Minibinder mutations against an Arthrobacter DUF4352 protein

A loop tyrosine, approached by both an early loop and the C-terminal end of a 92-residue minibinder, marks this site on the DUF4352 domain-containing protein of an unclassified Arthrobacter. All structures and binding effects here are computed, not measured.

Target: MVKEIGETASQLTDPKSDTPTLTFKVTSIQPIKCDAPYATQPTGTIIGISLEVATTSTFSGPLTVNGEEGLISFDPYYWKGYAANGTRMNKIDSTAVQGCLSDESKILPSYIGKGEQLNGLVLLDVTSPSGEVSYDPSGGGGWVWKYPSA

Starting binder: MREIEEFVFRVPKEPYPLAARVLERFAVRLPGPVWFKIEAVPEGDDIIITLRIYVEDDADEETVREIIEVLKEIKEEFEEFIREAEEVEERR

Predicted structure:
């Protein structure tokens, strides 16, 4: 599903319900220069996706980690990238995105539970200066944005 | 809970705080309910990082095998991250 910058995306947790328990939006997609002292060389260009995420008190995601159930993640691992000609990028969750920023408070938390509202960056290592990125946690289709944003 | 895997990594002290966080982020790939612990012990100019993975005692063995296969991928990628970080440090 193609989304515009600032347009709300939603996920239903029950296919029989039309009441979303997860909402999010991409507010910006821009190039990022890494500033961590041990930042590694990216394969391409690092872009930062600014996300706003909210979950209801009844949200329940697919992850269980350290005894906490019902979590979801927007980690780079769950994203796909496409060049302008539609070619799928091989790997955009490179090691360079994991060590890019020294200020970790800018990065979206790895795990998000129920009843949360938060903002943060997701970093991707993309092979072209413009294209599309997709958040696709199930692997069966997701949400798509064009980058960079205005 | 029962331990199903243990990985041990050696990381130079200087990139260690970042390396530990990177390893934690890779754990988002793990299928099913898991618990993990990361311990770090200084040793000379290095930090020894131990990642231990646990599941429930009655966890399905198919799920455990899937977790172990993902862990092998994480191990390889994290080892590559360590090598790249070491190269940056040598050039510093």
């Amino acid at each position: 599903m193609v989304k515009e910058i600032g347009e709300t995306a939603s996920q239903l947790t029950d296919p029989k319900s039309d009441t979303p328990t997860l909402t999010f939006k991409v507010t910006s997609i821009q190039p990022i220069k890494c500033d961590a002292p041990y930042a590694t060389q990216p394969t391409g260009t690092i872009i930062g996706i600014s996300l706003e995420v909210a979950t209801t008190s009844t949200f329940s995601g697919p992850l269980t980690v350290n005894g906490e159930e019902g979590l979801i993640s927007f980690d780079p691992y769950y994203w796909k990238g496409y060049a302008a000609n539609g070619t799928r990028m091989n790997k955009i969750d490179s090691t360079a995105v994991q060590g890019c920023l020294s200020d970790e408070s800018k990065i979206l938390p790895s795990y998000i539970g129920k009843g949360e509202q938060l903002n943060g960056l997701v970093l991707l290592d993309v092979t072209s200066p413009s294209g599309e990125v997709s958040y696709d946690p199930s692997g069966g289709g997701g949400w798509v944005w064009k980058y960079p944003s205005a | 809970m029962r331990e199903i895997e243990e990985f041990v990594f050696r990381v130079p002290k200087e990139p260690y705080p970042l390396a530990a966080r990177v390893l934690e982020r890779f754990a988002v790939r793990l299928p099913g309910p898991v618990w993990f612990k990361i311990e770090a012990v200084p040793e000379g100019d290095d930090i020894i990082i131990t990642l231990r993975i646990y599941v429930e005692d009655d966890a399905d063995e198919e799920t455990v095998r899937e977790i172990i296969e993902v862990l092998k991928e994480i191990k390889e990628e994290f080892e590559e991250f360590i090598r790249e970080a070491e190269e940056v440090e040598e050039r510093r």

That tyrosine is target Tyr38. Elsewhere, binder helix 1 meets target Tyr77, Tyr78, Gln98, Glu104 and Tyr111. Binder strand 2 pairs with the target backbone at Asn66, and helix 2 crosses target Thr40 and Thr95. Each step mutates the incumbent, the best binder so far.

Step 1. Ala85→Val classifies as strongly affinity-enhancing in the prediction. The alanine, in helix 2, only grazes target Tyr38 and Thr40, whereas valine rests against Tyr38. Binder Phe81 also gains contact with target Gln98. The larger nonpolar side chain probably fills spare room beside the tyrosine ring. This mutant becomes the incumbent.

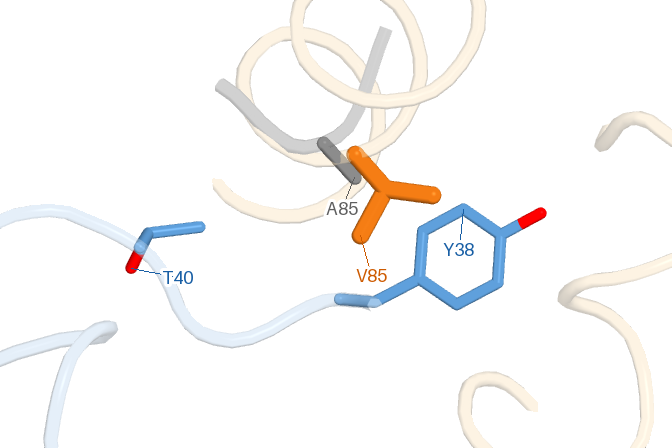
Ala85→Val beside target Tyr38 and Thr40, with the old side chain gray, the new one orange and target residues blue. Each close-up shows one of several predicted models, with close polar atoms joined by dashes; the text follows the consensus of the predictions, so the two can differ.

Step 2. After Val22→Ala, Val34→Ile and Trp35→Ser, the binder is expected to lose affinity relative to the incumbent. In helix 1, Ala22 still meets target Gln98. In strand 2, Ile34 extends the backbone pairing to target Thr64, but Ser35 scarcely reaches target Asn66 and Gly67, which tryptophan covers. That lost cover may matter, though the effects cannot be separated. The incumbent stays.

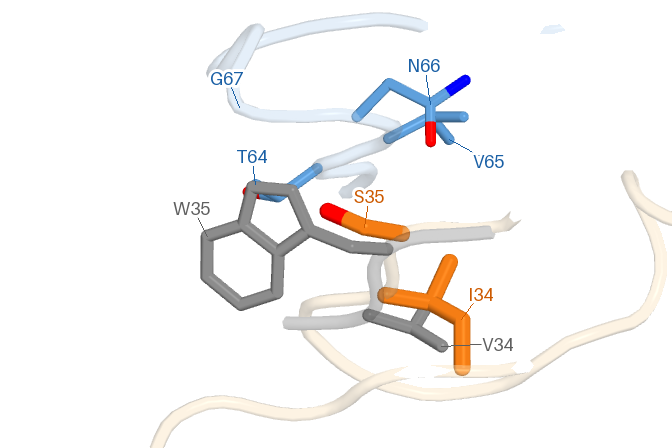
Val34→Ile and Trp35→Ser beside target Thr64, Val65, Asn66 and Gly67.

Step 3. Introduce Leu18→Ala, Gly32→Ala and Phe81→Trp, and the result is improved predicted binding. In the binder's loops, Ala18 gives up leucine's packing against target Gly99, and Ala32 finds no steady partner. In helix 2, Trp81 presents a larger ring to the same target residues, Thr95 and Gln98, while Val88 gains contact with target Thr40. No single mutation can be credited, and all three are carried forward.

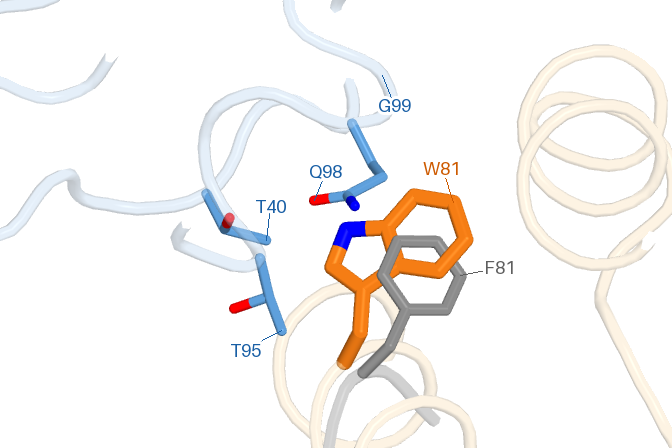
Phe81→Trp beside target Thr40, Thr95, Gln98 and Gly99.

Step 4. The bottom line on Val28→Lys, Arg29→Phe and Trp81→Tyr is much poorer predicted binding. In the incumbent, Val28 of helix 1 nestles among target Asp75, Tyr77, Tyr78 and Tyr111, Arg29 lies against target Tyr77, and Trp81 covers target Thr95 and Gln98. The mutant cannot be placed reliably, so its contacts are unknown. Crowding around the tyrosines is one possible cause. The set is dropped.

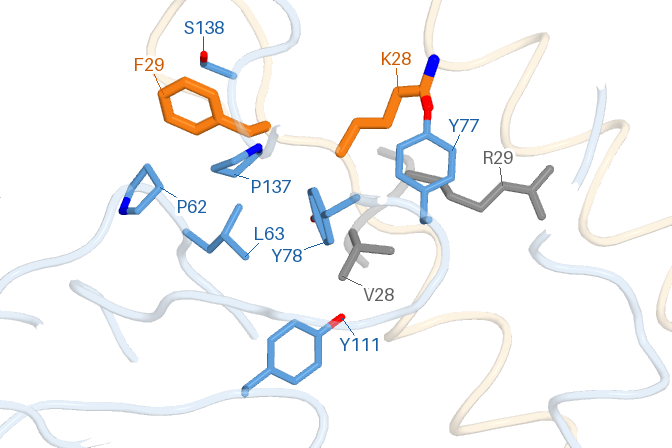
Val28→Lys and Arg29→Phe near target Tyr77, Tyr78 and Tyr111.

Step 5. The mutant with Pro17→Lys, Val28→Thr and Phe36→Met classifies computationally as affinity-reducing. Binder loop residue 17 loses a faint contact with target Glu104. Thr28 hydrogen-bonds to target Asp75 but no longer packs with target Tyr77 or Tyr78. In strand 2, Met36 trades packing against target Val65 and Asn66 for Tyr111. The new contacts apparently fail to repay the old, and the incumbent stands.

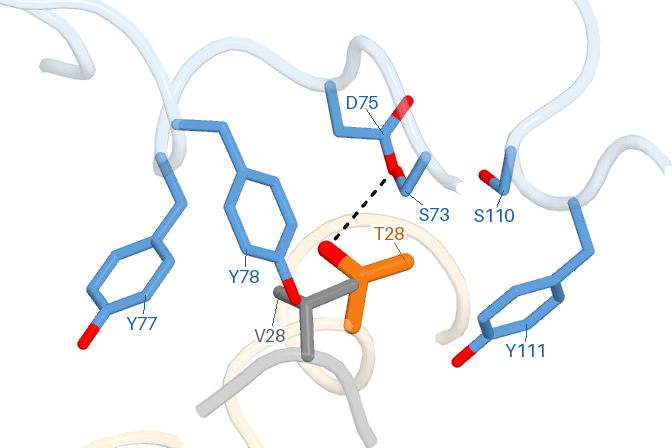
Val28→Thr among target Asp75, Tyr77, Tyr78 and Tyr111.

Step 6. After Glu14→Arg, Ala18→Pro and Arg21→Ala, the binder shows a large loss in modelled affinity and has no dependable placement. In the incumbent, loop residue Glu14 touches target Tyr38, Ala18 skims target Gly99 and Glu104, and Arg21 of helix 1 forms a salt bridge and a hydrogen bond with that glutamate. Removing these links or constraining the loop with proline could each be costly. None of the mutations is kept.

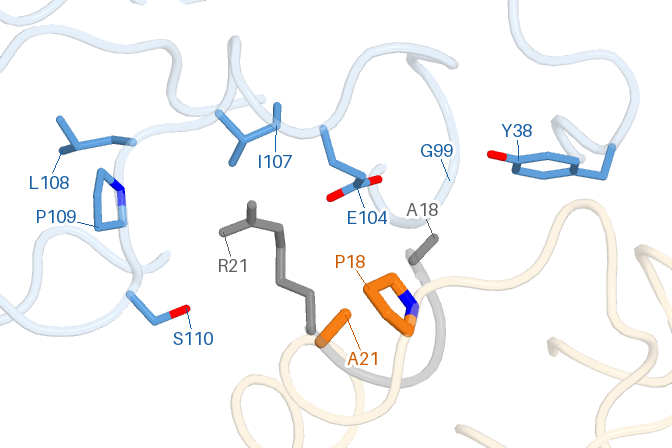
Arg21→Ala and Ala18→Pro, laid onto the incumbent's pose, near target Gly99, Glu104 and Ile107.

Step 7. Introduce Trp35→Asn and predicted binding declines. The smaller side chain in strand 2 keeps contact with target Asn66 but loses Gly67, and binder Glu14 parts from target Tyr38. A broad indole probably covers the backbone around a glycine better than a short polar group, a reading that also fits the serine of step 2. Trp35 stays.

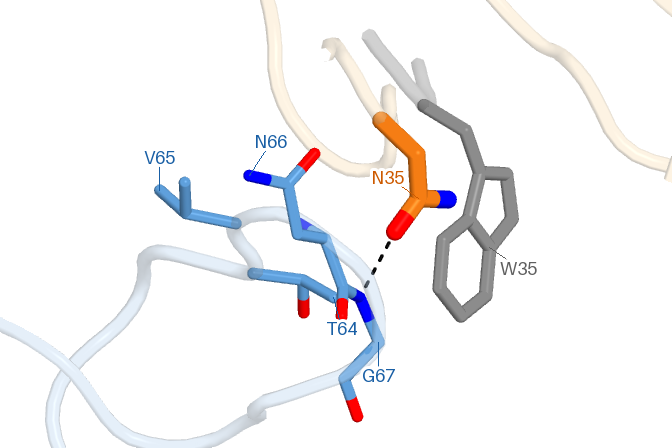
Trp35→Asn beside target Asn66 and Gly67.

Step 8. The verdict on Arg29→Tyr is far poorer predicted binding, with no trustworthy bound arrangement. This helix 1 arginine lies against target Tyr77 and, in the starting complex, forms a salt bridge with target Asp93. A rigid, neutral ring presumably cannot replace its reach and charge, which is consistent with the phenylalanine of step 4. Arg29 is retained.

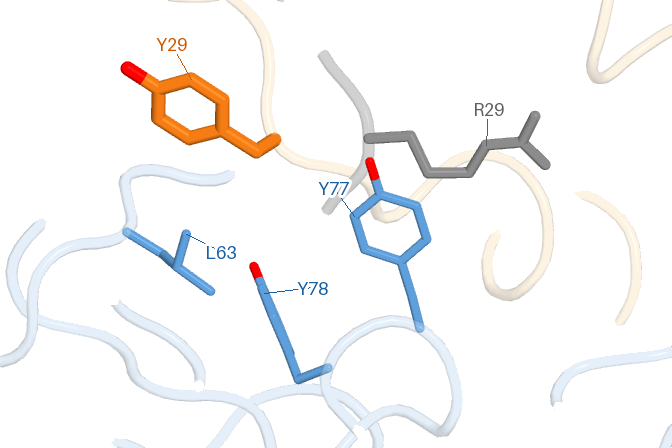
Arg29→Tyr, laid onto the incumbent's pose, near target Leu63, Tyr77 and Tyr78.

Step 9. Together, Glu84→Lys, Glu89→Ala and Arg92→Lys classify as affinity-enhancing in the model. In helix 2, Lys84 stays against target Thr40 without glutamate's hydrogen bond to target Thr95, and Ala89 settles onto target Tyr38, which its predecessor only brushes. Terminal Lys92 keeps the hydrogen bond to the backbone of target Pro37 and adds contact with Tyr38. A closer fit around that ring may outweigh the loss of binder Arg21's salt bridge. All three enter the incumbent.

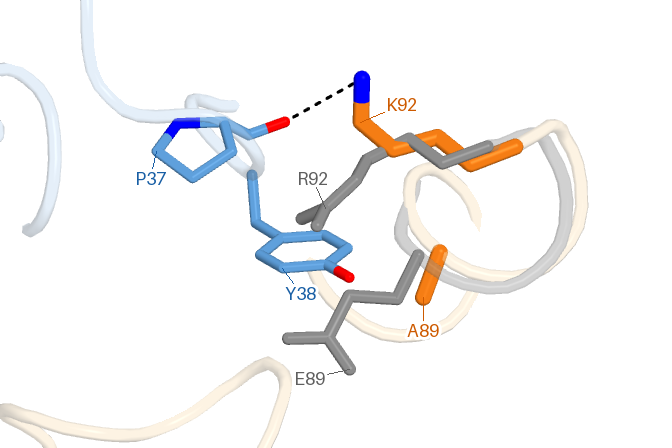
Arg92→Lys and Glu89→Ala beside target Pro37 and Tyr38.

Step 10. After Val28→Thr, Val34→Ile and Glu77→Asp, computed affinity falls below the incumbent's. Thr28 hydrogen-bonds to target Asp75 but keeps its packing only with target Tyr111. Ile34 preserves the strand pairing, and Asp77 in helix 2 preserves the salt bridge to target Lys91. Binder Arg25 also shifts from target Gln98 and Glu104 toward Asp75 and Ser110. The cost may be shared, and the set is discarded.

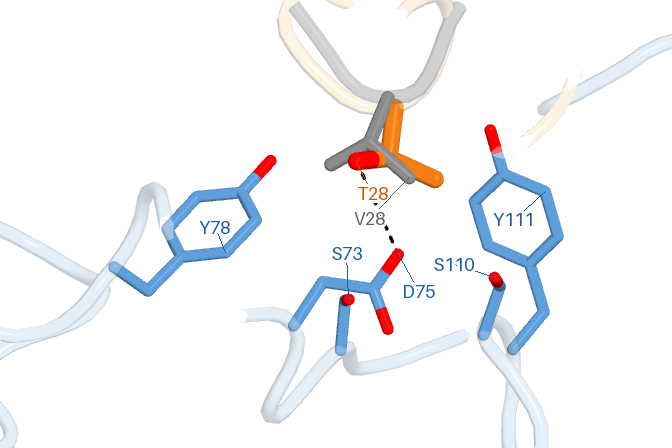
Val28→Thr near target Asp75, Tyr78, Ser110 and Tyr111.

Step 11. Introduce Val28→Thr alone and the result is a decline in predicted binding. Threonine touches target Tyr111, and its backbone hydrogen-bonds to target Tyr78, but valine's packing against target Asp75 and Tyr78 disappears. Binder Val34 also loses its hold on target Thr64 and Val65. Since the two side chains are similar in shape, this aromatic niche seems to prefer a methyl to a hydroxyl. Val28 remains.

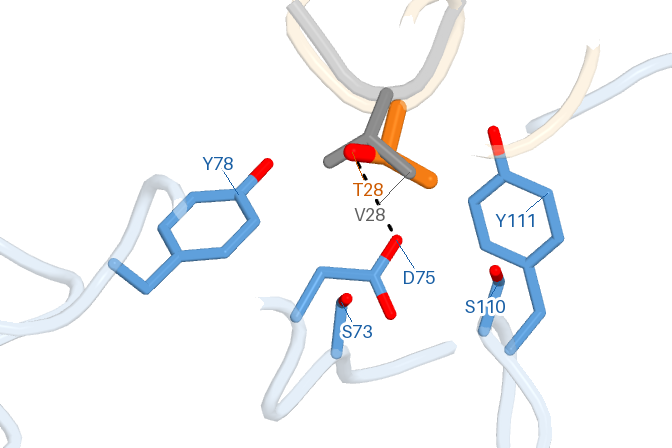
Val28→Thr near target Ser73, Asp75, Tyr78 and Tyr111.

Step 12. The bottom line on Lys84→Tyr is much weaker modelled binding. Both side chains rest against target Thr40 from helix 2, so the local contact does not explain the drop. Farther away, the salt bridge to target Glu104 passes from binder Arg25 to Arg21, and contacts with target Leu63 and Thr64 are lost, hinting that the ring shifts the binder's seating. Lys84 stays.

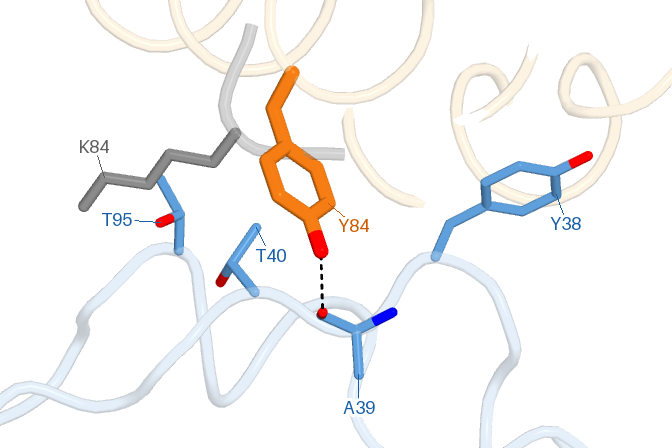
Lys84→Tyr beside target Tyr38, Thr40 and Thr95.

Step 13. The combination of Val28→Thr, Trp81→Leu and Lys92→Gln is predicted to be strongly affinity-reducing. Each position sheds packing: Thr28 with target Asp75 and Tyr78, Leu81 with target Gln98, and Gln92 with target Pro37, although its hydrogen bond there survives. The loss exceeds that of Val28→Thr alone, suggesting that at least one of the other mutations adds to it. The incumbent is unchanged.

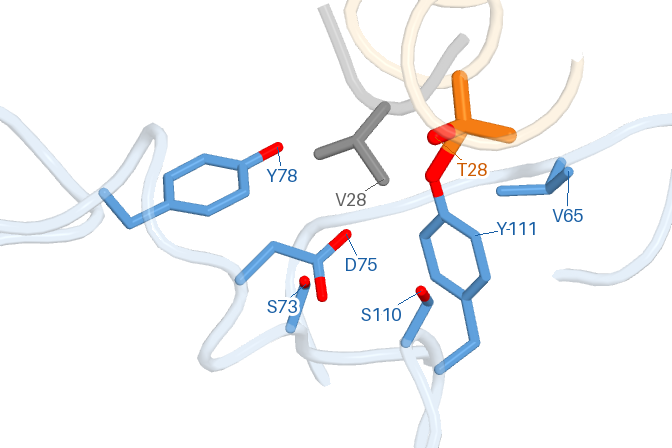
Val28→Thr near target Val65, Asp75, Tyr78 and Tyr111.

Step 14. After Arg25→Val, Phe26→Tyr and Phe36→Ser, a large loss in affinity is expected. In helix 1, Arg25 hydrogen-bonds to target Gln98, touches Ile107 and pairs its charge with Glu104, whereas valine reaches only target Ser110. Tyr26 loses phenylalanine's contact with target Gln98. Ser36 adds a hydrogen bond to target Asn66 but leaves Val65. Polar and nonpolar losses may both contribute, and nothing is carried forward.

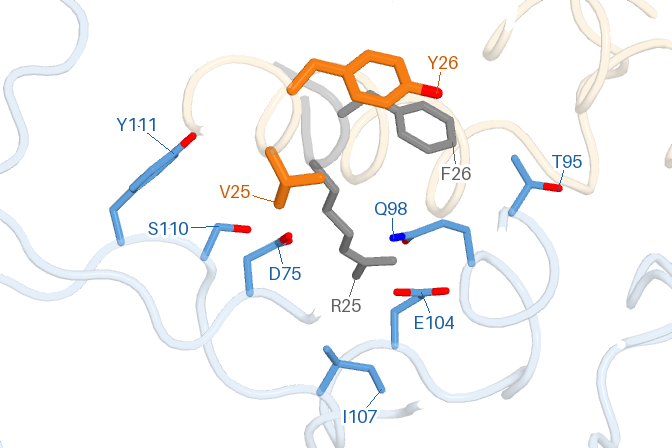
Arg25→Val and Phe26→Tyr near target Gln98, Glu104, Ile107 and Ser110.

Step 15. Introduce Phe36→Ile and computed binding weakens. Its backbone hydrogen bond to target Asn66 persists, but packing against target Val65 is lost, as with methionine and serine earlier. Binder Phe26 also leaves target Gln98. The phenyl ring probably has a shape that suits Val65 better than these alternatives, and Phe36 is kept.

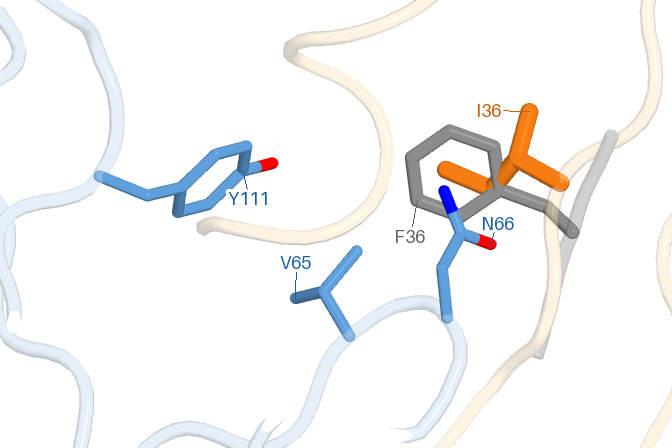
Phe36→Ile beside target Val65, Asn66 and Tyr111.

The best design overall is the incumbent from step 9, predicted to bind far better than the starting binder. It carries Leu18→Ala, Gly32→Ala, Phe81→Trp, Glu84→Lys, Ala85→Val, Glu89→Ala and Arg92→Lys.

Final binder: MREIEEFVFRVPKEPYPAAARVLERFAVRLPAPVWFKIEAVPEGDDIIITLRIYVEDDADEETVREIIEVLKEIKEEFEEWIRKVEEVAERK

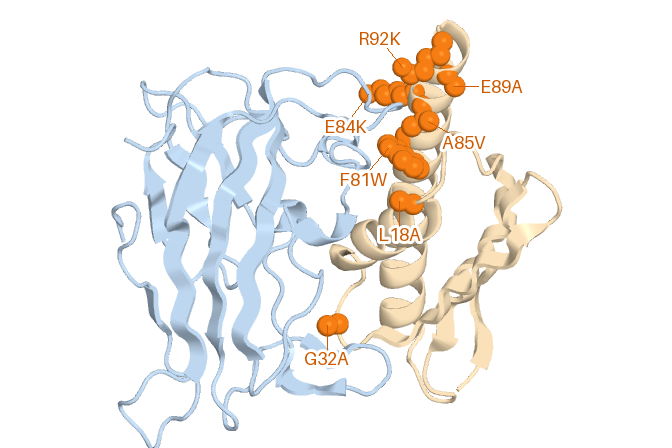
The final complex, with the target pale blue, the binder pale orange and side chains that differ from the start as orange spheres.

Around target Tyr38 and Thr40, the predictions favor compact nonpolar side chains: binder Val85, Val88 and Ala89, of which only Val85 is an isolated gain. Binder Trp81, over target Thr95 and Gln98, and the lysines at 84 and 92 belong to favorable combinations. In helix 1, the models favor valine at 28 among the target's tyrosines and arginine at 29 by target Tyr77 and Asp93. Less directly, they support arginines at 21 and 25 facing target Glu104. Strand 2 fares best when its backbone pairing with target Thr64 and Asn66 is accompanied by aromatic Trp35 and Phe36.

The predictions argue against threonine at binder position 28, tyrosine at 29 or 84, and smaller side chains at 35 or 36. Across these steps, a new hydrogen bond appears to be poor compensation for lost packing.